Engineer: The target is a Methylobacterium protein of unassigned function, possibly one domain of it: MTPSDLDKRAELTIWPARATGRSAEGRPFATLREALAVALEAIASDDAQPWIITEAGDILSPRWIQAHSRSRSLQ

The starting binder is a nanobody: QVKLEESGGGLVQAGGSLRLSCAASGRTFSIDHVGWFRQTPGKERELVAAIDLEKGRTHYADSVKGRFTISRDNAKSTVYLQMNSLKPEDTAVYYCAADTEDDDDVYWGPGTQVTVSS

Backbone model:
Amino acid sequence: MTPSDLDKRAELTIWPARATGRSAEGRPFATLREALAVALEAIASDDAQPWIITEAGDILSPRWIQAHSRSRSLQ
Amino acid sequence: QVKLEESGGGLVQAGGSLRLSCAASGRTFSIDHVGWFRQTPGKERELVAAIDLEKGRTHYADSVKGRFTISRDNAKSTVYLQMNSLKPEDTAVYYCAADTEDDDDVYWGPGTQVTVSS
């Protein structure tokens, strides 16, 4: 994943920690930047397990997403 | 550094079963999350199932819920995807991806082909 990917499409799948009786499907976002923001909020508020697939096909895992919330690469 | 290798793919008739394995080597005791993905030619990758290894929580895409089961073998640092009631629509290359507690990289296997014939 490169900084230019932040402005490209991404797909976010979030699974809530508290099973609600439904699985989540991938949710498209116009930008990876937006997908990351939603994923970070879901971790903070819901202890969720988000996974992101970038336009380039890269896989961003729950730990990667958390680590990069503390990283300069998202600024 | 972690290496992932998928195995267990092959040709199977509709209604049949396969079990995929995602074997991790290297610093396997640090694996935190594992996800199974699949991709067909000309289509985007999709997440199929995921597991949080610390808490044992498992999750599934709607398209496979009730038919696929993700699990792990603590003795060998292997994650499995048991695929039952297979359909032609399940035909794809299946990949496992994992993260670790030790770095901010995501590790990705080379994939294994699953082909479901009618």

Numbering runs sequentially along each chain, not by an antibody scheme. Where does the nanobody sit?

Analyst: Its framework and CDR2 cover target strands bearing Trp15, Trp51, Ile53 and Ile59. CDR3 lies along the target's Ser61 and the helix carrying Arg63, Trp64 and Ala67. Every structure and binding outcome here is computed, not measured. Each mutant is compared with the parent, the best nanobody so far.

Engineer: Should Asp52 to Pro, His59 to Tyr and Thr100 to Ser bind worse than the parent?

Analyst: Yes, far worse, by prediction. In CDR2, His59 rests on the target's Trp15 and Asp52 grazes its Gln49; in CDR3, Thr100's backbone hydrogen-bonds to target Arg63. The mutant has no reliable placement. Proline may distort CDR2, or tyrosine may crowd the tryptophan.

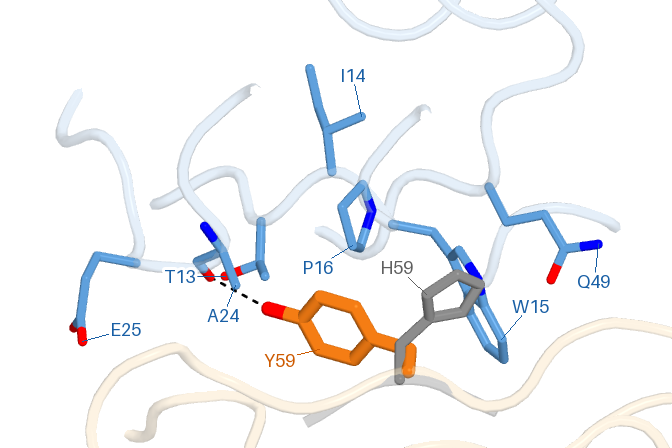
His59 to Tyr near target Trp15 and Pro16, with the old side chain gray, the new orange and target residues blue. In every panel, a dashed line is a polar contact in that particular model; the text follows the consensus of the predictions, so the two can differ.

Engineer: Do Asp99 to Val and Glu101 to Gln strengthen or weaken binding?

Analyst: They are predicted to weaken it greatly, leaving the pose uncertain. Both sit in CDR3 against the target's Arg63. Asp99 hydrogen-bonds to that residue's backbone and to target Ser61, which valine's side chain cannot do. Both mutations also remove negative charge near the arginine.

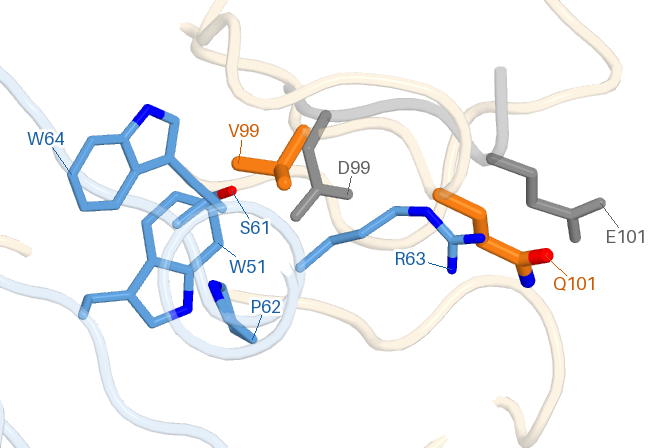
Asp99 to Val and Glu101 to Gln, overlaid on the parent's pose by target Ser61 and Arg63.

Engineer: Do Asp32 to Ser, Ile51 to Trp and Lys55 to Asn damage the interface?

Analyst: Yes, binding likely suffers badly, and no dependable pose emerges. CDR1's Asp32 forms a salt bridge with target Arg63, and CDR2's Lys55 with target Asp47; neutral replacements cannot keep these. The binder's Ile51 only brushes target Gln49, but tryptophan might disturb the loop.

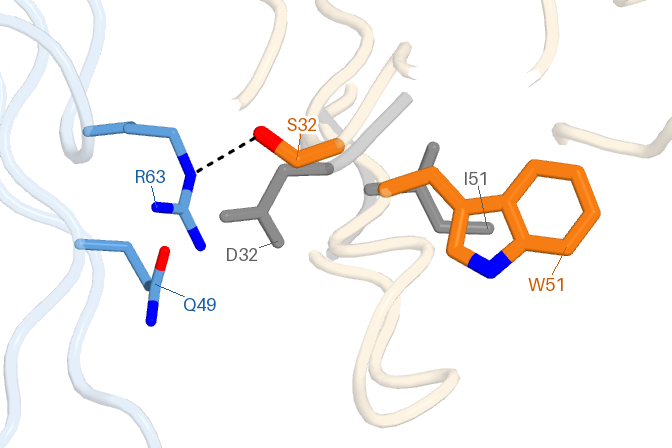
Asp32 to Ser and Ile51 to Trp, with target Gln49 and Arg63.

Engineer: Consider Arg57 to Phe with Asp99 to Tyr. Do they raise, lower or preserve binding?

Analyst: They lower predicted binding sharply. CDR2's Arg57 pairs with the target's Asp47 by charge and a hydrogen bond to its backbone. Phenylalanine offers neither, and tyrosine is bulky for Asp99's place beside target Ser61. The mutant cannot be placed with confidence.

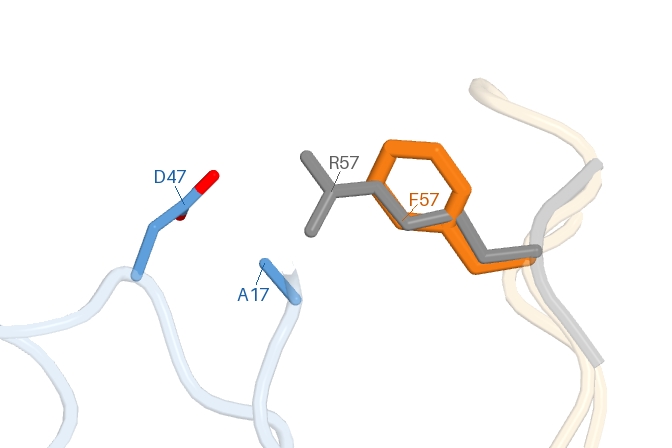
Arg57 to Phe, overlaid on the parent's pose near target Ala17 and Asp47.

Engineer: Do Asp32 to Ser and Asp52 to Leu reduce affinity?

Analyst: Yes, expected affinity falls steeply, with no settled pose. Serine gives up the charge facing target Arg63, and leucine puts a hydrophobic group near polar target Gln49. Asp52 makes so little contact that any role it has may lie in shaping CDR2.

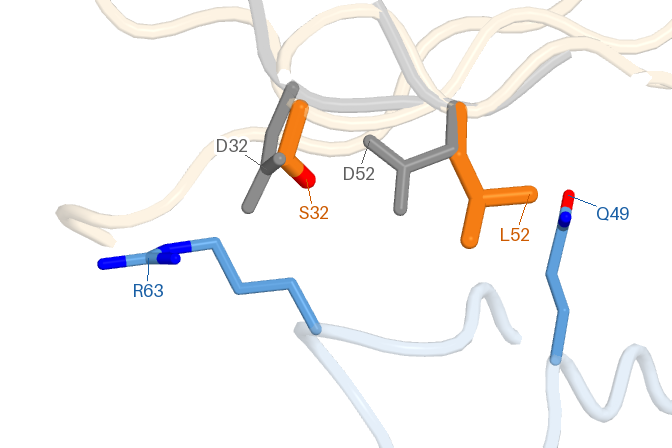
Asp32 to Ser and Asp52 to Leu, superposed on the parent's pose with target Gln49 and Arg63.

Engineer: Should His59 to Asn with Asp99 to Ile bind worse than the parent?

Analyst: Yes, it is modelled as much worse, and its position is unresolved. Asparagine lacks the ring that lies against target Trp15, while isoleucine cannot reproduce aspartate's hydrogen bonds at target Ser61 and Arg63. Either could be responsible.

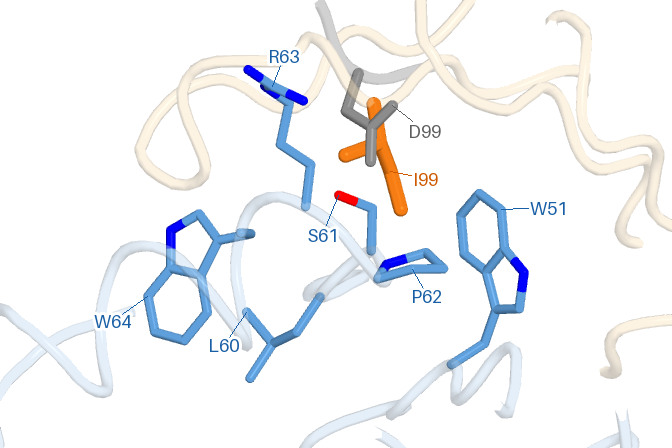
Asp99 to Ile, laid onto the parent's pose beside target Ser61, Pro62 and Arg63.

Engineer: Do Thr28 to Ser and Thr100 to Ser strengthen or weaken binding?

Analyst: They are predicted to strengthen it, so this mutant becomes the parent. CDR1 position 28 has no lasting target contact either way, and Ser100 keeps the backbone hydrogen bond to target Arg63. Framework Trp108 gains packing on target Asp58, but the contacts don't show how dropping these methyl groups helps.

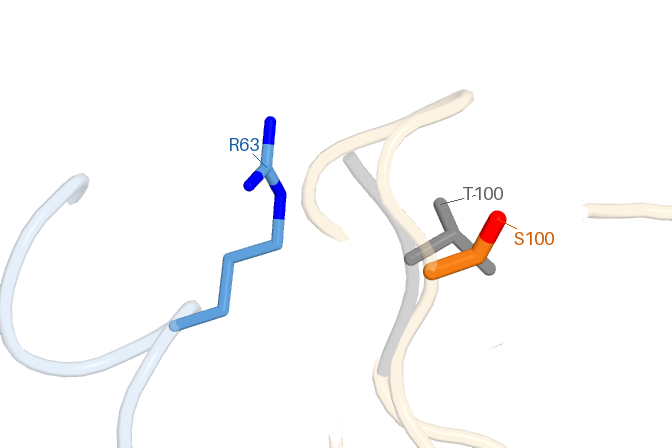
Thr100 to Ser beside target Arg63.

Engineer: Do Gly35 to Met, Asp99 to Ala and Val106 to Asp damage the interface?

Analyst: Yes, binding likely suffers severely, with no trustworthy pose. CDR1's Gly35 skims target Trp51, where methionine may not fit. Alanine removes Asp99's hydrogen-bonding group, and aspartate introduces charge where CDR3's Val106 lies against target Ile59, Ser61 and Trp64.

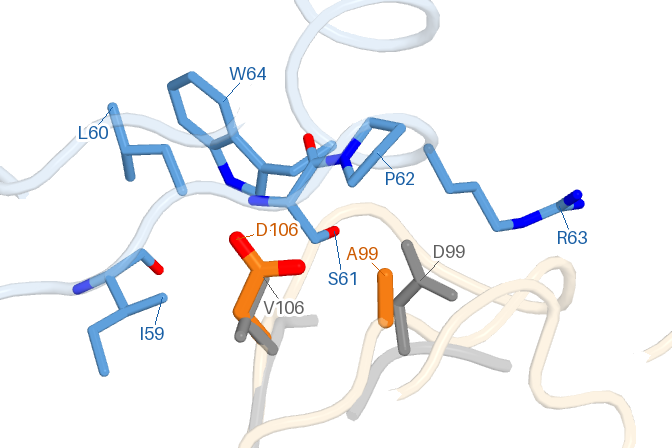
Val106 to Asp and Asp99 to Ala, overlaid on the parent's pose along target Ile59 through Trp64.

Engineer: Consider His33 to Pro, Ala50 to Pro and Asp99 to Tyr. Is binding raised, lowered or preserved?

Analyst: Greatly lowered, in the prediction, and the arrangement is unclear. CDR1's His33 nestles against target Gln49, Trp51 and Pro62, and CDR2's Ala50 against target Trp15 and Trp51. Prolines could distort the backbone supporting this packing, and Asp99's carboxylate is gone too.

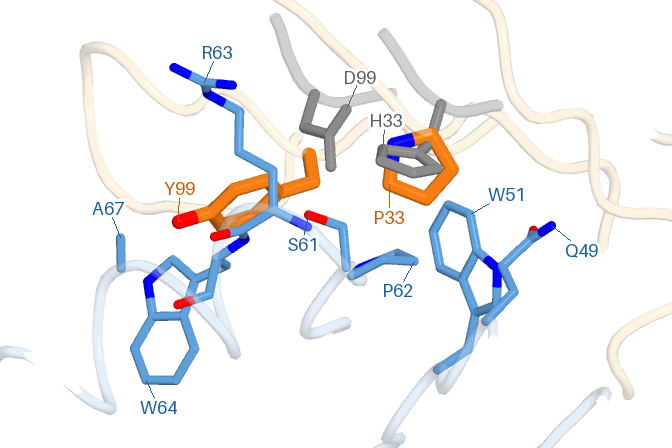
Asp99 to Tyr and His33 to Pro, superposed on the parent's pose near target Trp51, Pro62 and Arg63.

Engineer: Do Ile31 to Phe, Asp32 to Gly and Val106 to Thr reduce affinity?

Analyst: No, they raise predicted affinity, and all three pass into the new parent. Threonine is shaped like valine and still packs on target Ile59 and Ser61. It loses target Trp64 but adds hydrogen bonding to Ser61, including its backbone. That plausibly helps, though nothing isolates it. Neither Phe31 nor Gly32 holds a steady contact, so the salt bridge from Asp32 to target Arg63 is dispensable here. Elsewhere, His59 gains target Pro16 and Ala50 loses target Trp51.

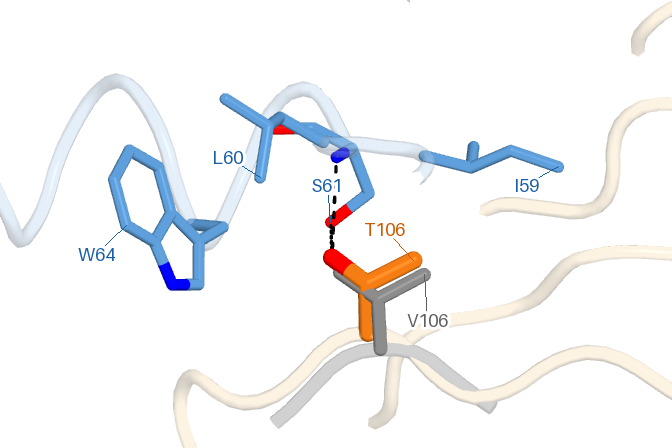
Val106 to Thr beside target Ile59, Ser61 and Trp64.

Engineer: Should Gly35 to Ser with Ala50 to Ile bind worse than the parent?

Analyst: Yes, far worse is expected, without a credible pose. Gly35 is near the target's Trp51 and Ala50 touches its Trp15. Both replacements add volume, suggesting that there is little room against these rings.

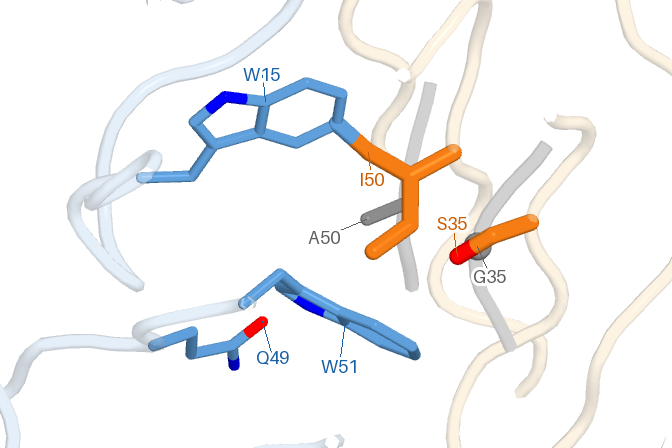
Ala50 to Ile and Gly35 to Ser near target Trp15, Gln49 and Trp51.

Engineer: Do Asp99 to Asn and Asp104 to Pro strengthen or weaken binding?

Analyst: They are predicted to weaken it drastically, and the placement becomes unreliable. Asparagine keeps Asp99's shape but not its charge. In this parent, CDR3's Asp104 touches target Ala67 and forms a salt bridge with target Arg70. Proline removes that charge and constrains the loop, so asparagine alone cannot be blamed.

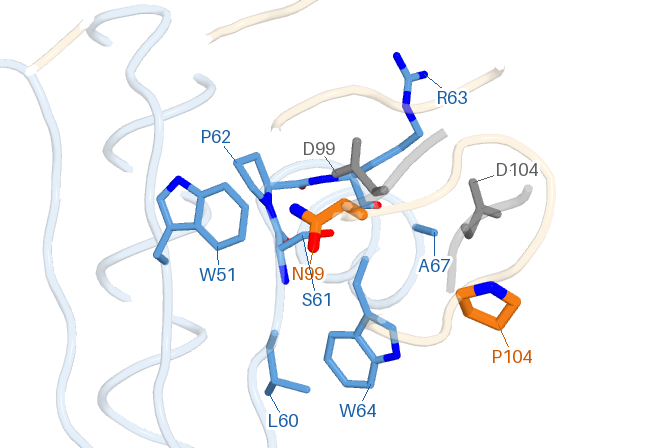
Asp99 to Asn and Asp104 to Pro, laid onto the parent's pose near target Ser61, Arg63 and Ala67.

Engineer: Do Ile51 to Thr and Lys55 to Tyr damage the interface?

Analyst: No, binding likely holds, and the parent stays. Threonine grazes target Gln49 as isoleucine does, while tyrosine gives up the salt bridge to target Asp47. His33 loses its packing on that glutamine, but Arg57's backbone now hydrogen-bonds to it, and Ala50 and Ala61 gain packing on the target's tryptophans. These shifts may compensate.

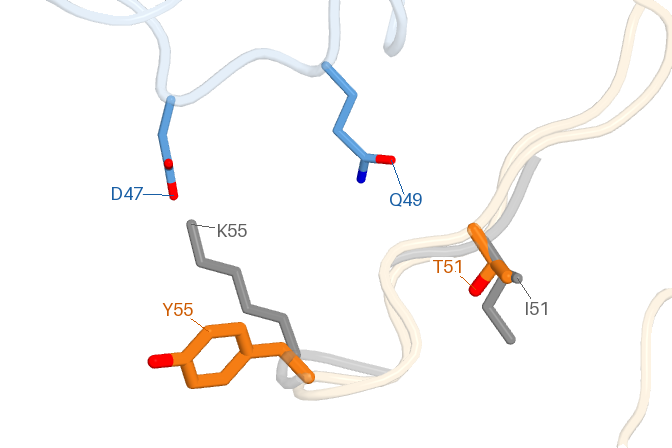
Ile51 to Thr and Lys55 to Tyr, with target Asp47 and Gln49.

Engineer: Consider Ile51 to Val, Ala97 to Thr and Asp99 to Arg. Do they raise, lower or preserve binding?

Analyst: They lower computed binding heavily, leaving no convincing pose. Valine is a modest change at a marginal contact. Threonine enlarges CDR3's Ala97 against target Ile59, and arginine reverses the charge beside target Arg63, where repulsion is plausible.

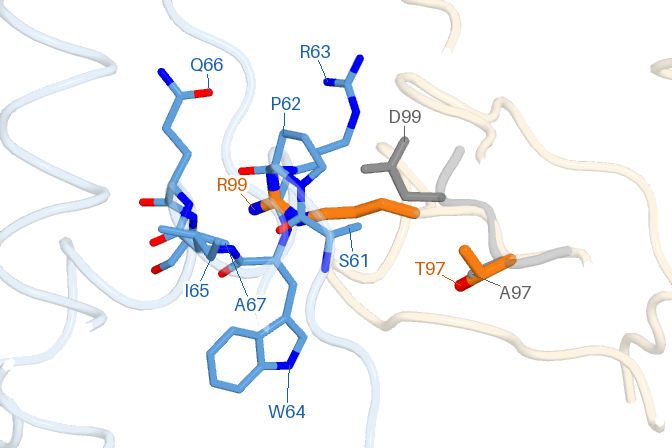
Asp99 to Arg and Ala97 to Thr, overlaid on the parent's pose near target Ser61, Arg63 and Trp64.

Engineer: Do Ala50 to Asn and Glu101 to Trp reduce affinity?

Analyst: Yes, predicted affinity drops. Asn50 still touches target Trp15 and adds a hydrogen bond to target Gln49. Trp101 gains a backbone hydrogen bond to target Arg63, which Glu101 only brushes in this parent, while Ser100 loses its own. The new contacts don't explain the decline; burying a polar amide or losing negative charge might.

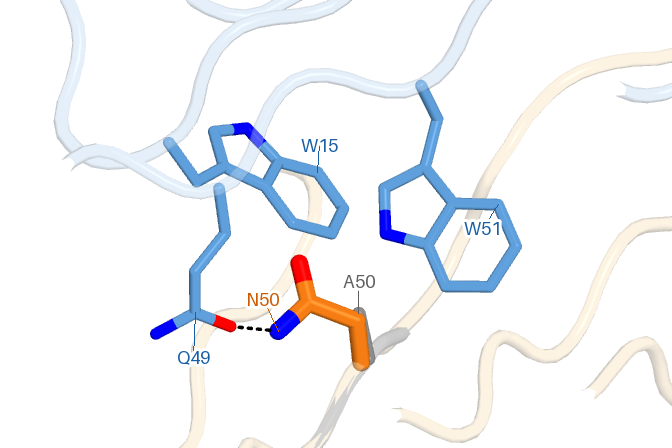
Ala50 to Asn among target Trp15, Gln49 and Trp51.

Engineer: Should Gly32 to Asn with Glu101 to Asp bind worse than the parent?

Analyst: No, about the same by prediction, so the parent is retained. Asn32 just reaches target Arg63, and Asp101 keeps the negative charge while gaining a backbone hydrogen bond to that arginine. These extra contacts bring no evident benefit.

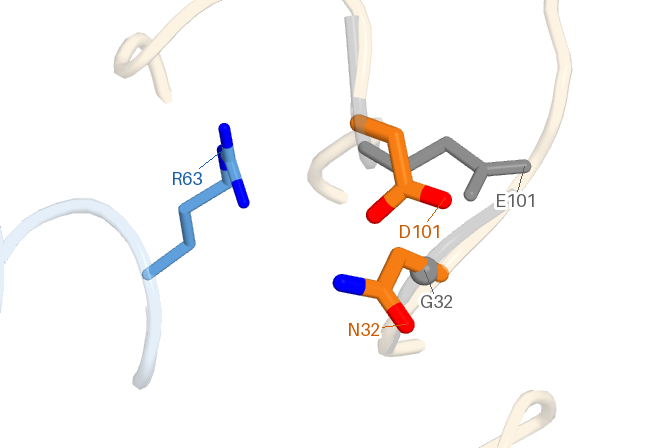
Glu101 to Asp and Gly32 to Asn around target Arg63.

Engineer: Do His33 to Leu, His59 to Val and Asp104 to Tyr strengthen or weaken binding?

Analyst: They are predicted to weaken it greatly. Leu33 keeps target Trp51 and Pro62 but trades Gln49 for Arg63. Val59 keeps target Trp15 but loses Pro16, and Tyr104 swaps the salt bridge with target Arg70 for packing on Arg63. Lys55's salt bridge and Asp99's bond to the target backbone also go. Hydrophobic packing seems a poor substitute for these polar contacts.

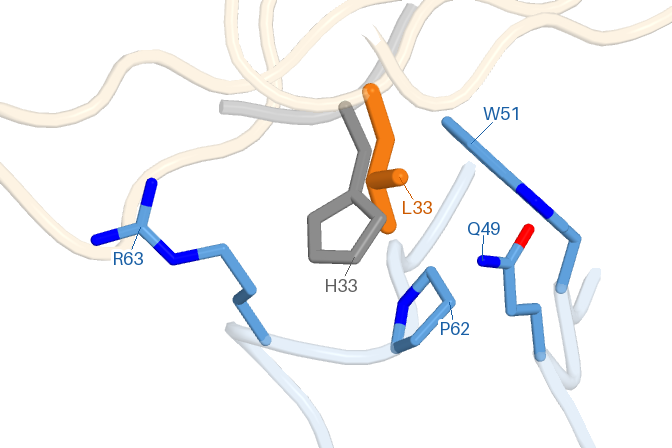
His33 to Leu beside target Gln49, Trp51, Pro62 and Arg63.

Engineer: Do Glu54 to Tyr and Asp99 to Glu damage the interface?

Analyst: Yes, binding likely suffers, though the pose survives. Glutamate keeps Asp99's hydrogen bonds to target Ser61 and Arg63. CDR2 position 54 goes from no steady contact to grazing that arginine, and Arg57 loses its salt bridge with target Asp47. The longer acid or the tyrosine may shift the fit.

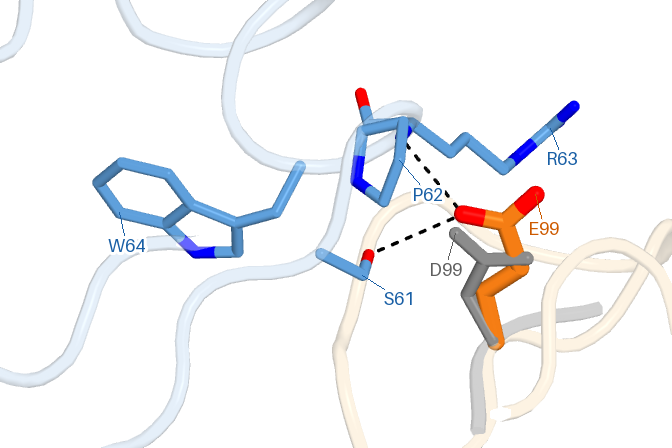
Asp99 to Glu beside target Ser61, Pro62, Arg63 and Trp64.

Engineer: Which design is best overall?

Analyst: The one carrying Thr28 to Ser, Ile31 to Phe, Asp32 to Gly, Thr100 to Ser and Val106 to Thr. It is predicted to bind far better than the start, with moderate confidence in its interface.

Its sequence is: QVKLEESGGGLVQAGGSLRLSCAASGRSFSFGHVGWFRQTPGKERELVAAIDLEKGRTHYADSVKGRFTISRDNAKSTVYLQMNSLKPEDTAVYYCAADSEDDDDTYWGPGTQVTVSS

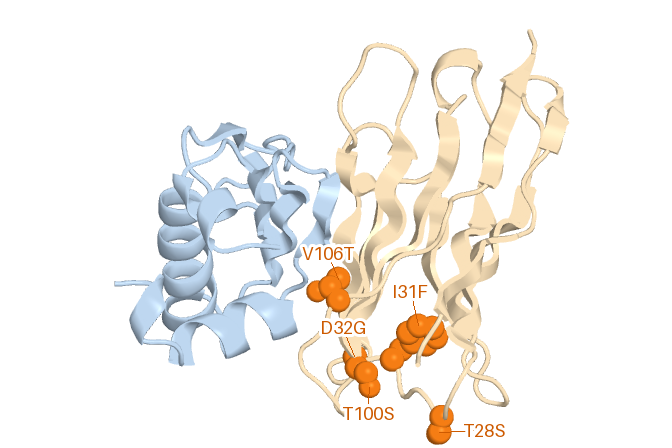
The final complex, with the target pale blue, the binder pale orange and side chains that differ from the start as orange spheres.

Engineer: What does this target want from a binder?

Analyst: The predictions favor hydrophobic framework residues, Phe37 and Leu47, over the target's Trp15, Trp51, Ile53 and Ile59, with small Gly35, Ala50 and Ala97 nearby and histidines at binder positions 33 and 59. Along target Ser61 and Arg63, they favor Asp99, the backbone of Ser100 and a compact hydrogen-bonding Thr106. Every mutant replacing Asp99 fares worse, and only the one with glutamate retains a clear pose, although all carry other mutations.

Around the edge, the favored design pairs Glu44 with target Arg9, Arg57 with target Asp47 and Asp104 with target Arg70, while the salt bridges from Asp32 and Lys55 appear expendable. With the caution that mutations always come in groups here, the predictions argue against removing the acid at binder position 99, crowding the target's tryptophans, putting proline in the contacting loops and trading polar contacts for hydrophobic ones.